The target was a DUF4160 domain-containing protein from Alphaproteobacteria.

Target sequence: MPTVLTIRNIRVAIYTNDHPPPHVHALKGNQAEARFKLNCPEGPVELWDHEGFRLSELNEISAAITDHLGDICRKWREIHG

Starting nanobody: QVQLQESGGGLVQAGGSLRLSCTVSGRAGNFIVSGWFRQAAGKGREFVAAMNWYKGTTYHTDSVKGRFTISKDSAKNTMYLQMNSLKPEDTAVYYCAHSLFAEISPDESRYLNWGQGTQVTVSS

Predicted structure:
């Protein structure tokens, strides 16, 4: 599962065995997970669900995904067609 | 960090009007839904109105529908609540709140960022 961003100990990845709509997983070890819907190509990045993250972390992750949205959407398309 | 700042509260006579503002500042994440809640003394916080910045949809709770109008100025990252025909029952601290979820919801747990609140007092 390709990593598209790292924010300290938070990894944002595209799961290769996943399905549409385009989305990413944010992981903090096995302590926390969130899913963000990408709405490629223009966004907005939407929080789909989460467990274990603080609100400040979710805001930071969303902003980082948004900053790199074009590259992440291209990578999602490369992986899932 | 995302920060929300309310302004425009104050004291007004029944039948009067106020416009509340909520400005979003700090790191520009995607705020999708923004809304207004209010809390009267001794009561729980209740949903007032919300809007989706991208779809343009709005929702107003029944008790304020027709009197309150939510709107935006995207260039200023500011949401407004125009409150007309104010009643003493509208007296409360008004909070703006921001959500990363796209669905408008009255459930306050869906709102991840909150302002400090602004007091609205409606005298009879």
């Amino acid at each position: 599962m390709p990593t598209v961003l790292t924010i300290r100990n938070i990894r944002v990845a595209i799961y290769t065995n996943d399905h549409p709509p385009p989305h990413v997983h944010a992981l903090k070890g096995n302590q926390a997970e969130a899913r963000f819907k990408l709405n490629c190509p223009e966004g907005p990045v939407e929080l789909w669900d989460h467990e274990g993250f603080r609100l400040s972390e979710l805001n930071e992750i969303s902003a980082a995904i948004t900053d790199h949205l074009g590259d992440i959407c291209r990578k999602w398309r490369e992986i899932h067609g | 960090q995302v920060q929300l700042q309310e302004s425009g509260g104050g004291l007004v006579q029944a039948g009067g009007s106020l416009r509340l503002s909520c400005t979003v500042s700090g790191r520009a994440g995607n705020f999708i839904v923004s809304g207004w809640f209010r809390q009267a003394a001794g009561k729980g916080r209740e949903f007032v109105a919300a809007m989706n910045w991208y779809k343009g949809t709005t929702y107003h709770t029944d008790s304020v529908k027709g009197r309150f109008t939510i709107s935006k100025d995207s260039a200023k990252n500011t949401m407004y609540l125009q409150m007309n025909s104010l009643k003493p029952e509208d007296t409360a601290v008004y909070y703006c709140a921001h959500s990363l979820f796209a669905e408008i919801s009255p459930d306050e747990s869906r709102y991840l960022n909150w302002g400090q609140g602004t007091q609205v007092t409606v005298s009879s």

Every structure and outcome described here was predicted by computation, and none was measured.

The first design changed two neighbours in the nanobody's CDR3: L to I at position 100 and F to I at position 101. L100 had formed a backbone-to-backbone hydrogen bond with target L47 and lain against target L47, L58 and S62, while F101 had also rested on L47. Computed binding went down, and the starting nanobody remained the parent. The variant could not be placed reliably on the target. Both sites stayed hydrophobic, so shape probably mattered, although neither substitution could be singled out.

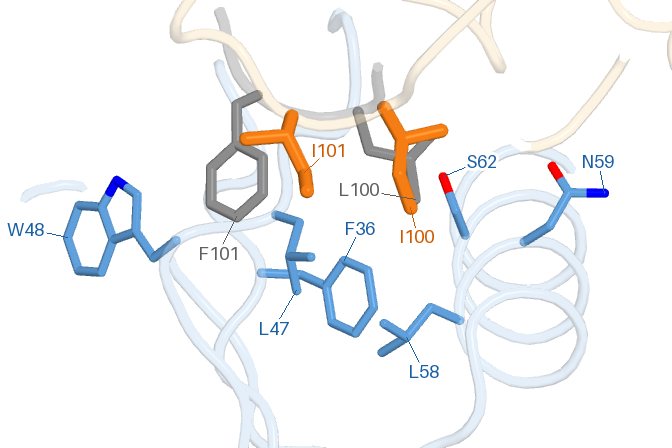
L to I at position 100 and F to I at position 101, with old side chains in gray, new ones in orange and target residues, including L47, L58 and S62, in blue. Throughout, dashed lines are the polar contacts of just the one model drawn; the description keeps to bonds found in a majority of the models.

The next design combined I to W at position 32, in CDR1, with F to L at position 101. I32 had sat against target P44 and E46, and F101 against target L47. Predicted binding was far weaker, and no dependable model of the complex emerged. Tryptophan may have been too bulky, or leucine a poor stand-in for the aromatic ring.

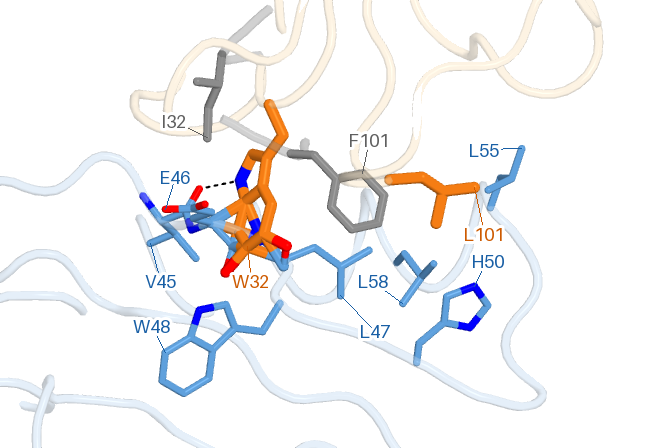
I to W at position 32 and F to L at position 101, near target E46, L47 and W48.

I to F at position 32 was then made alone, putting a ring where isoleucine had met target P44 and E46. This design was inferior by the score. Its position on the target was uncertain, but the result suggested limited room for a large, rigid side chain at that spot.

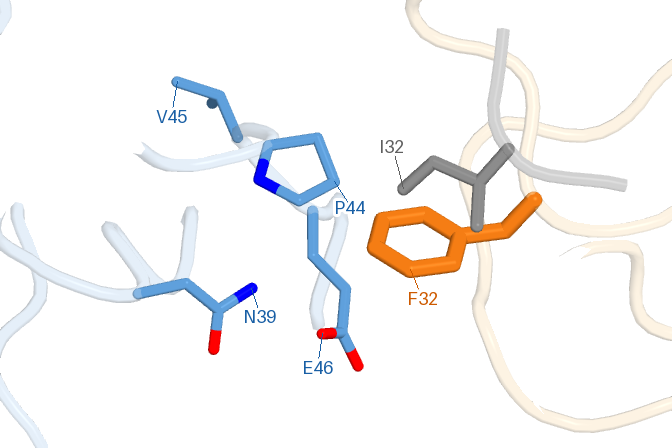
I to F at position 32, beside target P44, V45 and E46.

S to A at position 34, in CDR1, was paired with E to D at position 103, in CDR3. Neither old residue had kept up any contact with the target. Predicted binding was improved, and this design became the parent. The new residues made no lasting contact either, and framework residue V2 lost its contact with target N59, so the interface did not explain the gain. Removing a hydroxyl or shortening an acidic side chain may have altered how the nanobody held its loops.

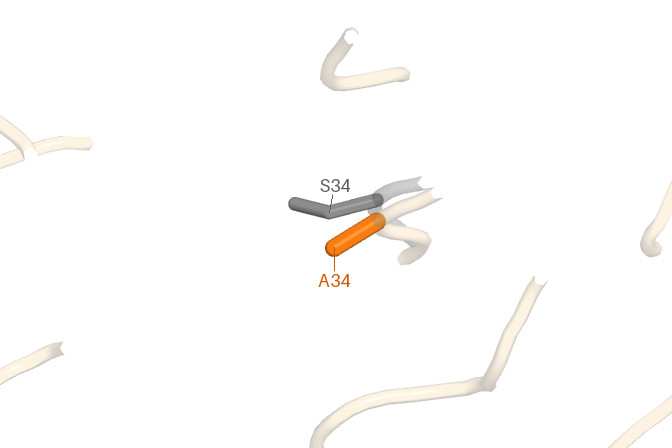
S to A at position 34, with no target residue near enough to be drawn.

On this background came V to I at position 33, in CDR1, and A to G at position 102, in CDR3. V33 had no persistent partner on the target, whereas A102 had leaned on target E46. Computed binding went up, and both substitutions were carried forward. I33 still had no regular partner, and G102 only grazed E46. The gain was therefore probably indirect, perhaps from fuller packing within the nanobody or from the backbone freedom that glycine allows.

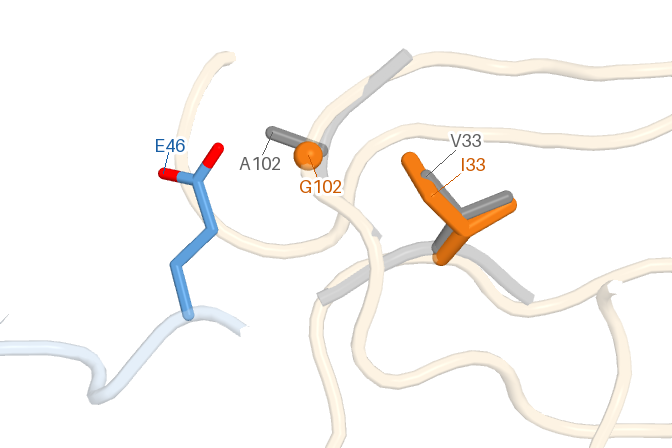
A to G at position 102 and V to I at position 33, shown with target E46.

In CDR2, Y to K at position 54 replaced a tyrosine that had rested on target P44. Predicted binding was reduced, and the tyrosine was kept. K54 only brushed target E42 and G43. Aromatic rings often stack well against proline, and a flexible, charged chain apparently could not replace that contact, even with a glutamate nearby.

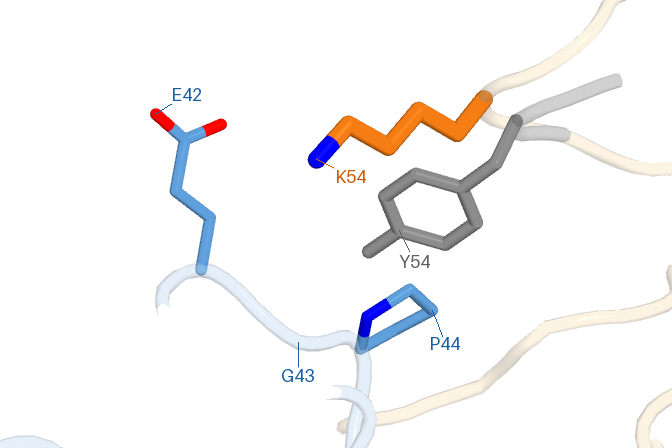
Y to K at position 54, near target E42, G43 and P44.

Another design joined I to F at position 32 with L to I at position 100. In the parent, I32 touched target P44 and E46, and L100 engaged target L47, L58 and S62. Computed binding went down sharply, with no trustworthy placement of the nanobody. Phenylalanine at position 32 had already been unfavorable alone in the starting nanobody. Isoleucine, which branches closer to the backbone than leucine, may have added a second misfit.

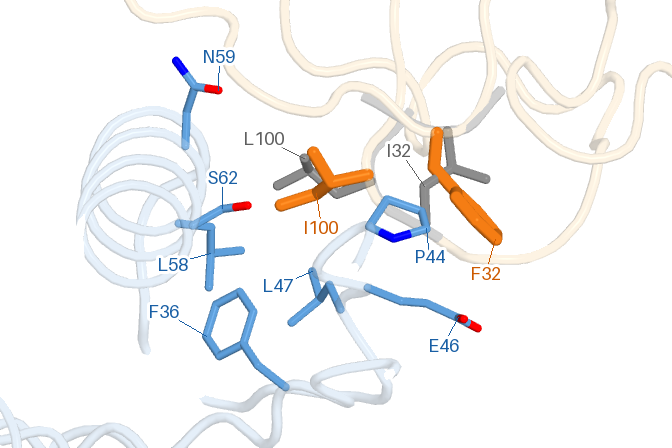
L to I at position 100 and I to F at position 32, with target P44, E46, L47, L58 and S62.

L to S at position 100 put a small hydroxyl-bearing residue where leucine had nestled among target L47, L58 and S62. The substitution was expected to hurt greatly. The bound arrangement was too uncertain for new contacts to be assigned. Serine could in principle make the same backbone hydrogen bond, so the likely cause was the loss of leucine's hydrophobic packing.

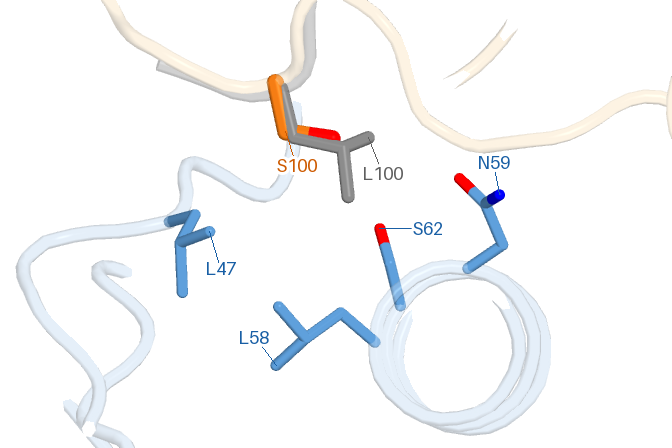
L to S at position 100, overlaid on the parent's pose beside target L47, L58, N59 and S62.

R to K at position 27, in CDR1, came together with L to D at position 100. R27 had formed a salt bridge with target D67, and L100 had covered target L47, L58 and S62. By the score, this design was far inferior, and it had no well-defined pose. Burying a carboxylate beside leucines is costly, which made D100 the likelier culprit, though a contribution from K27 could not be excluded.

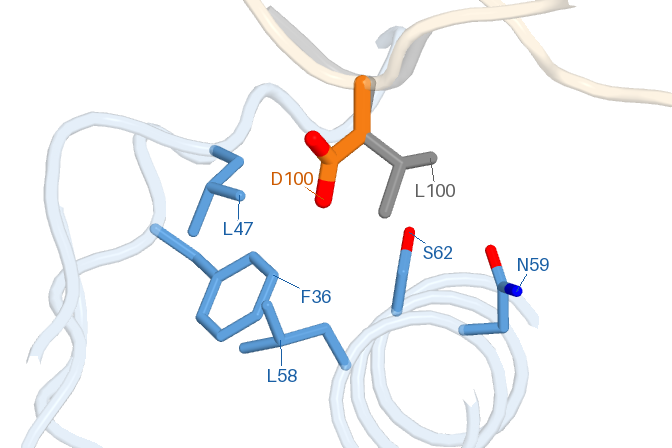
L to D at position 100, superimposed on the parent's pose near target L47, L58 and S62.

I to L at position 32 was next combined with G to A at position 102, which restored the original residue there. I32 had lain against target P44 and E46, while G102 had only skimmed E46. Predicted binding was much reduced. Yet L32 kept both partners and A102 regained its packing against E46, so the contacts did not account for the loss. Leucine's different branching or alanine's added methyl group may have strained the fit.

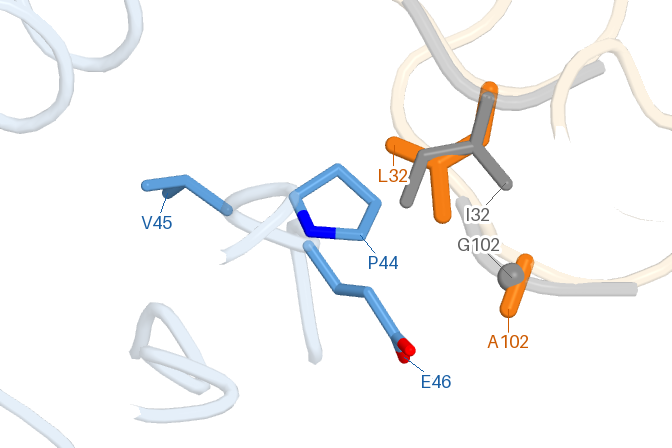
I to L at position 32 and G to A at position 102, beside target P44, V45 and E46.

N to W at position 30 altered a CDR1 residue that, in this parent, made hydrogen bonds to target S62 and to the backbone of target V45. The result was weaker predicted binding. W30 lay against target T66 and made neither bond. A compact amide, able both to donate and to accept hydrogen bonds, seemed to suit these polar groups better than a broad ring did.

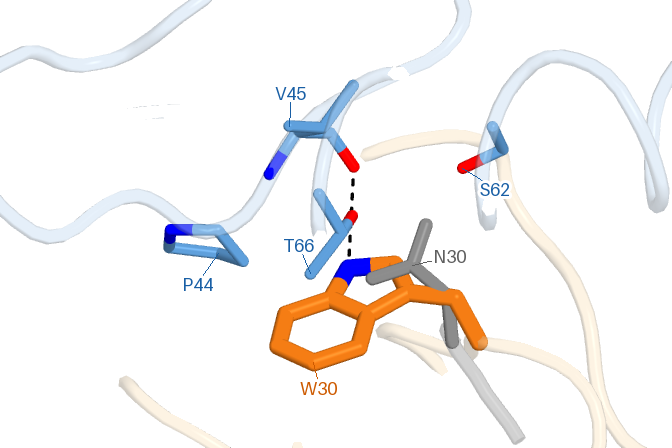
N to W at position 30, with target V45, S62 and T66.

I to V at position 32 removed one carbon from the side chain that met target P44 and E46. Predicted binding was stronger, and the design became the new parent. V32 retained both contacts, and the nanobody's N30 now also packed against target S62. Valine kept isoleucine's branch next to the backbone, and its smaller size may have let CDR1 settle more closely.

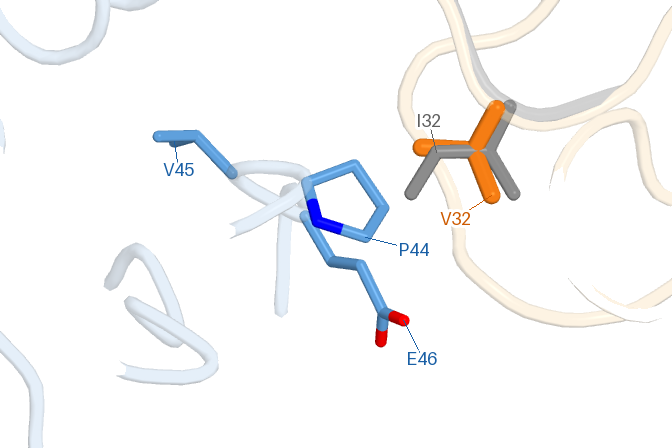
I to V at position 32, next to target P44, V45 and E46.

The following design carried Y to F at position 54 and L to V at position 100. Y54 had touched target P44, and L100 had reached target L47, L58 and S62. Computed binding went down steeply. F54 still rested on P44. V100 preserved the backbone hydrogen bond and the packing with L47 and S62, but fell short of L58. That missing reach was a plausible cause, although the effect of losing the tyrosine hydroxyl was not separated from it.

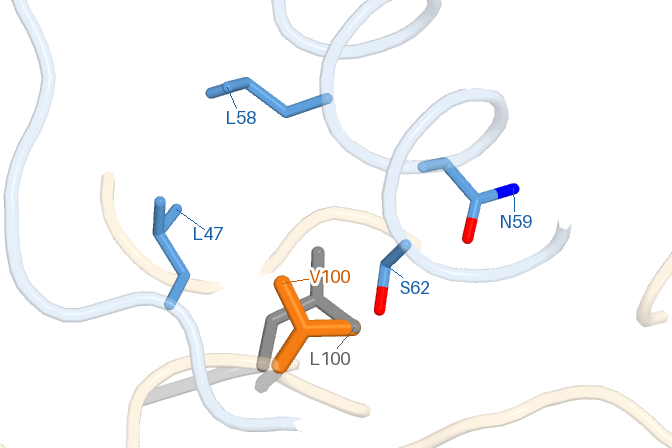
L to V at position 100, among target L47, L58, N59 and S62.

L to F at position 100 and F to Y at position 101 enlarged both residues that bore on target L47, of which L100 also contacted target L58 and S62. Together they were expected to hurt severely. Y101 stayed on L47 and F100 kept the backbone bond, but the F100 ring lay against target N59 in place of leucine's partners. Hydrogen bonds from the nanobody's N30 to target T66 and from its N113 to target N59 also vanished. The ring probably could not fit leucine's site and disturbed the surrounding interface.

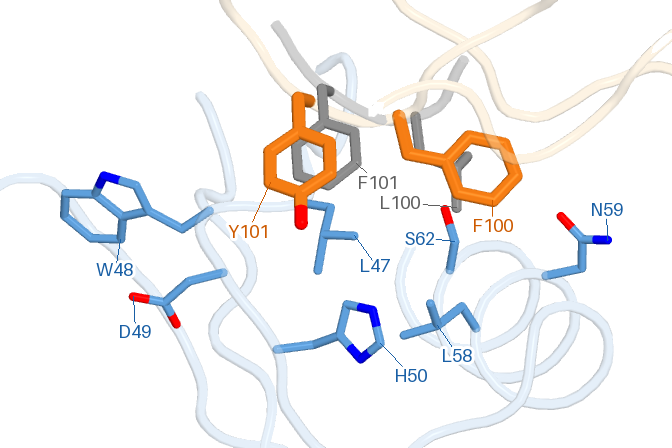
L to F at position 100 and F to Y at position 101, with target L47, L58, N59 and S62.

V to A at position 32 left a single methyl group where valine had met target P44 and E46. Predicted binding was far weaker than the parent's. A32 made only glancing contact with either residue. Taken with the earlier designs, this pointed to a narrow size preference: alanine was too short to pack, phenylalanine was too large, and valine fitted better than isoleucine.

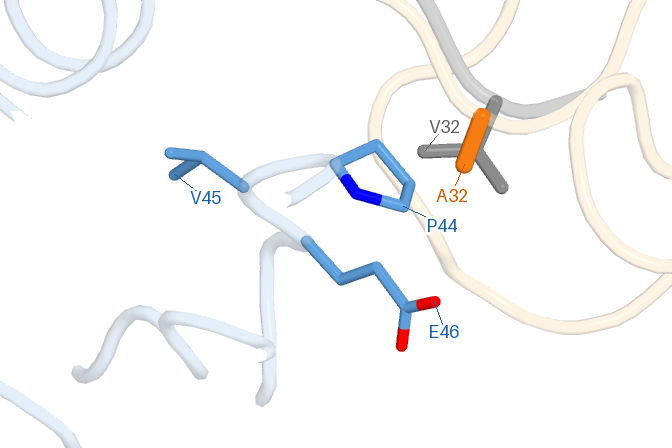
V to A at position 32, facing target P44, V45 and E46.

G to V at position 102 added a branched side chain where glycine had lightly touched target E46 and L47. The design was markedly inferior by the score, and the complex could not be modelled with confidence. Valine may have crowded the target strand or denied CDR3 a backbone conformation open to smaller residues.

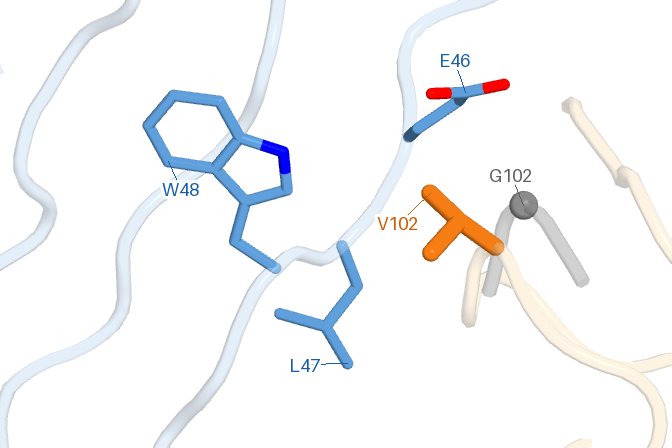
G to V at position 102, alongside target E46, L47 and W48.

Y to E at position 54 exchanged the ring lying on target P44 for an acidic side chain. Computed binding went down. E54 scarcely reached P44, and the nanobody's N30 no longer packed against target S62. Since both charges had been unfavorable here, loss of the ring was a better explanation than the sign of the charge.

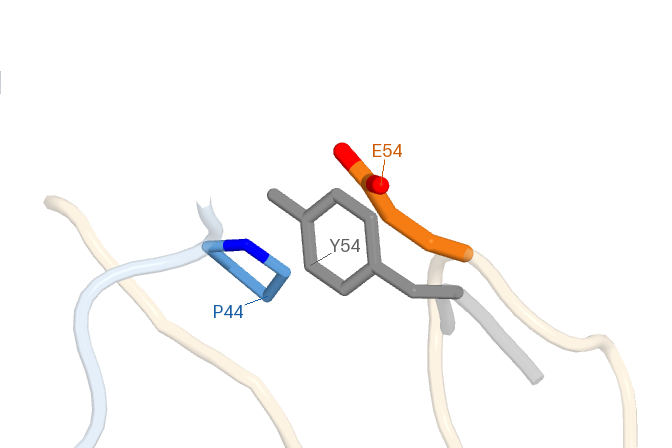
Y to E at position 54, beside target P44.

L to A at position 100 was combined with N to R at position 113, also in CDR3. L100 had filled the space by target L47, L58 and S62, and N113 had made a hydrogen bond to target N59. Predicted binding was greatly reduced. The nanobody shifted on the target, with A100 retaining only the backbone bond to L47 and R113 hardly meeting N59. Either substitution could have contributed, but the backbone bond seemed insufficient to hold the original arrangement.

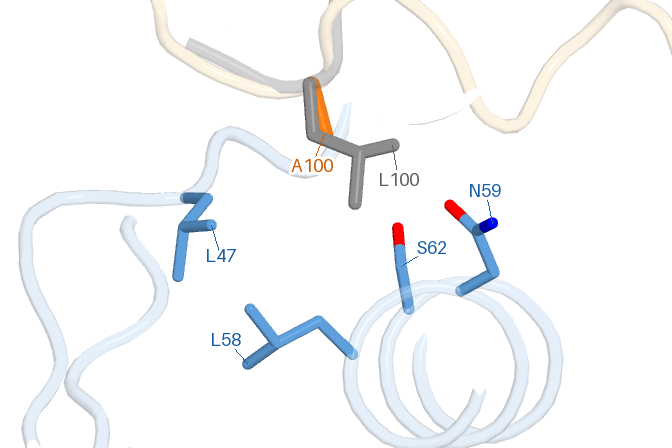
L to A at position 100, near target L47, L58, N59 and S62.

In CDR1, R to K at position 27 was paired with N to D at position 30. R27 had made its salt bridge to target D67, while N30 had made hydrogen bonds to target S62 and T66 and packed against S62 and A63. Predicted binding was weaker, and the parent was retained. K27 merely brushed A63, and D30 made faint contact with target N59 and A63. The nanobody's F101 gained a contact with target W48, apparently too little to offset the lost polar bonds. Lysine lacks arginine's broad guanidinium group and aspartate lacks asparagine's side-chain donor, which may explain why such similar residues did not keep those bonds.

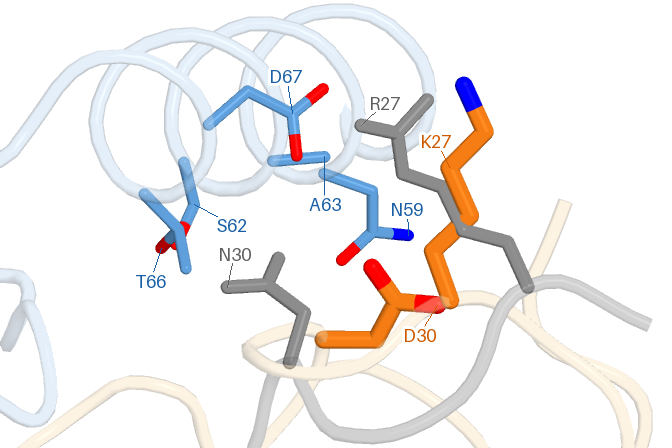
N to D at position 30 and R to K at position 27, with target N59, S62, A63, T66 and D67.

The best design overall was the parent established by I to V at position 32. It also carried V to I at position 33, S to A at position 34, A to G at position 102 and E to D at position 103. Its predicted binding was far stronger than that of the starting nanobody, and its interface was modelled with moderate confidence.

Final nanobody: QVQLQESGGGLVQAGGSLRLSCTVSGRAGNFVIAGWFRQAAGKGREFVAAMNWYKGTTYHTDSVKGRFTISKDSAKNTMYLQMNSLKPEDTAVYYCAHSLFGDISPDESRYLNWGQGTQVTVSS

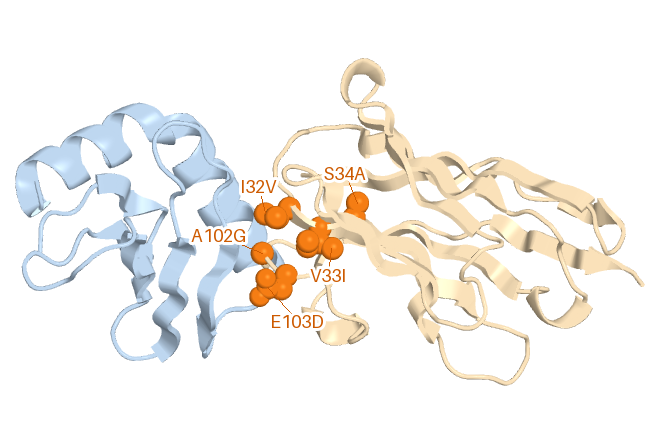
The whole final complex, with the target in pale blue, the nanobody in pale orange and the side chains that differ from the start as orange spheres.

Against this target, the predictions favored a binder anchored by leucine at position 100, bonded through its backbone to target L47 and long enough to reach target L58. Every design that replaced it fared worse, although only serine was tried alone. Beside it, phenylalanine at position 101 covered target L47, but was never changed by itself. Around target P44, the predictions favored a compact, branched valine at position 32 and an aromatic ring at position 54. Along the target's helical surface, they favored a polar set: asparagine at position 30 for S62 and T66 and, on the weaker evidence of paired substitutions, arginine at position 27 for D67 and asparagine at position 113 for N59. The nanobody's L112 packed against target L55 and was not varied.

The nanobody's I33, A34, G102 and D103 were favored in the pairs in which they arrived, with little or no direct contact. The predictions argued against polar, shortened or aromatic residues at position 100, rings or alanine at position 32, charges at position 54, tryptophan at position 30 and valine at position 102. Throughout, they favored side chains closely matched in size and shape to their sites over added hydrophobic bulk at the interface.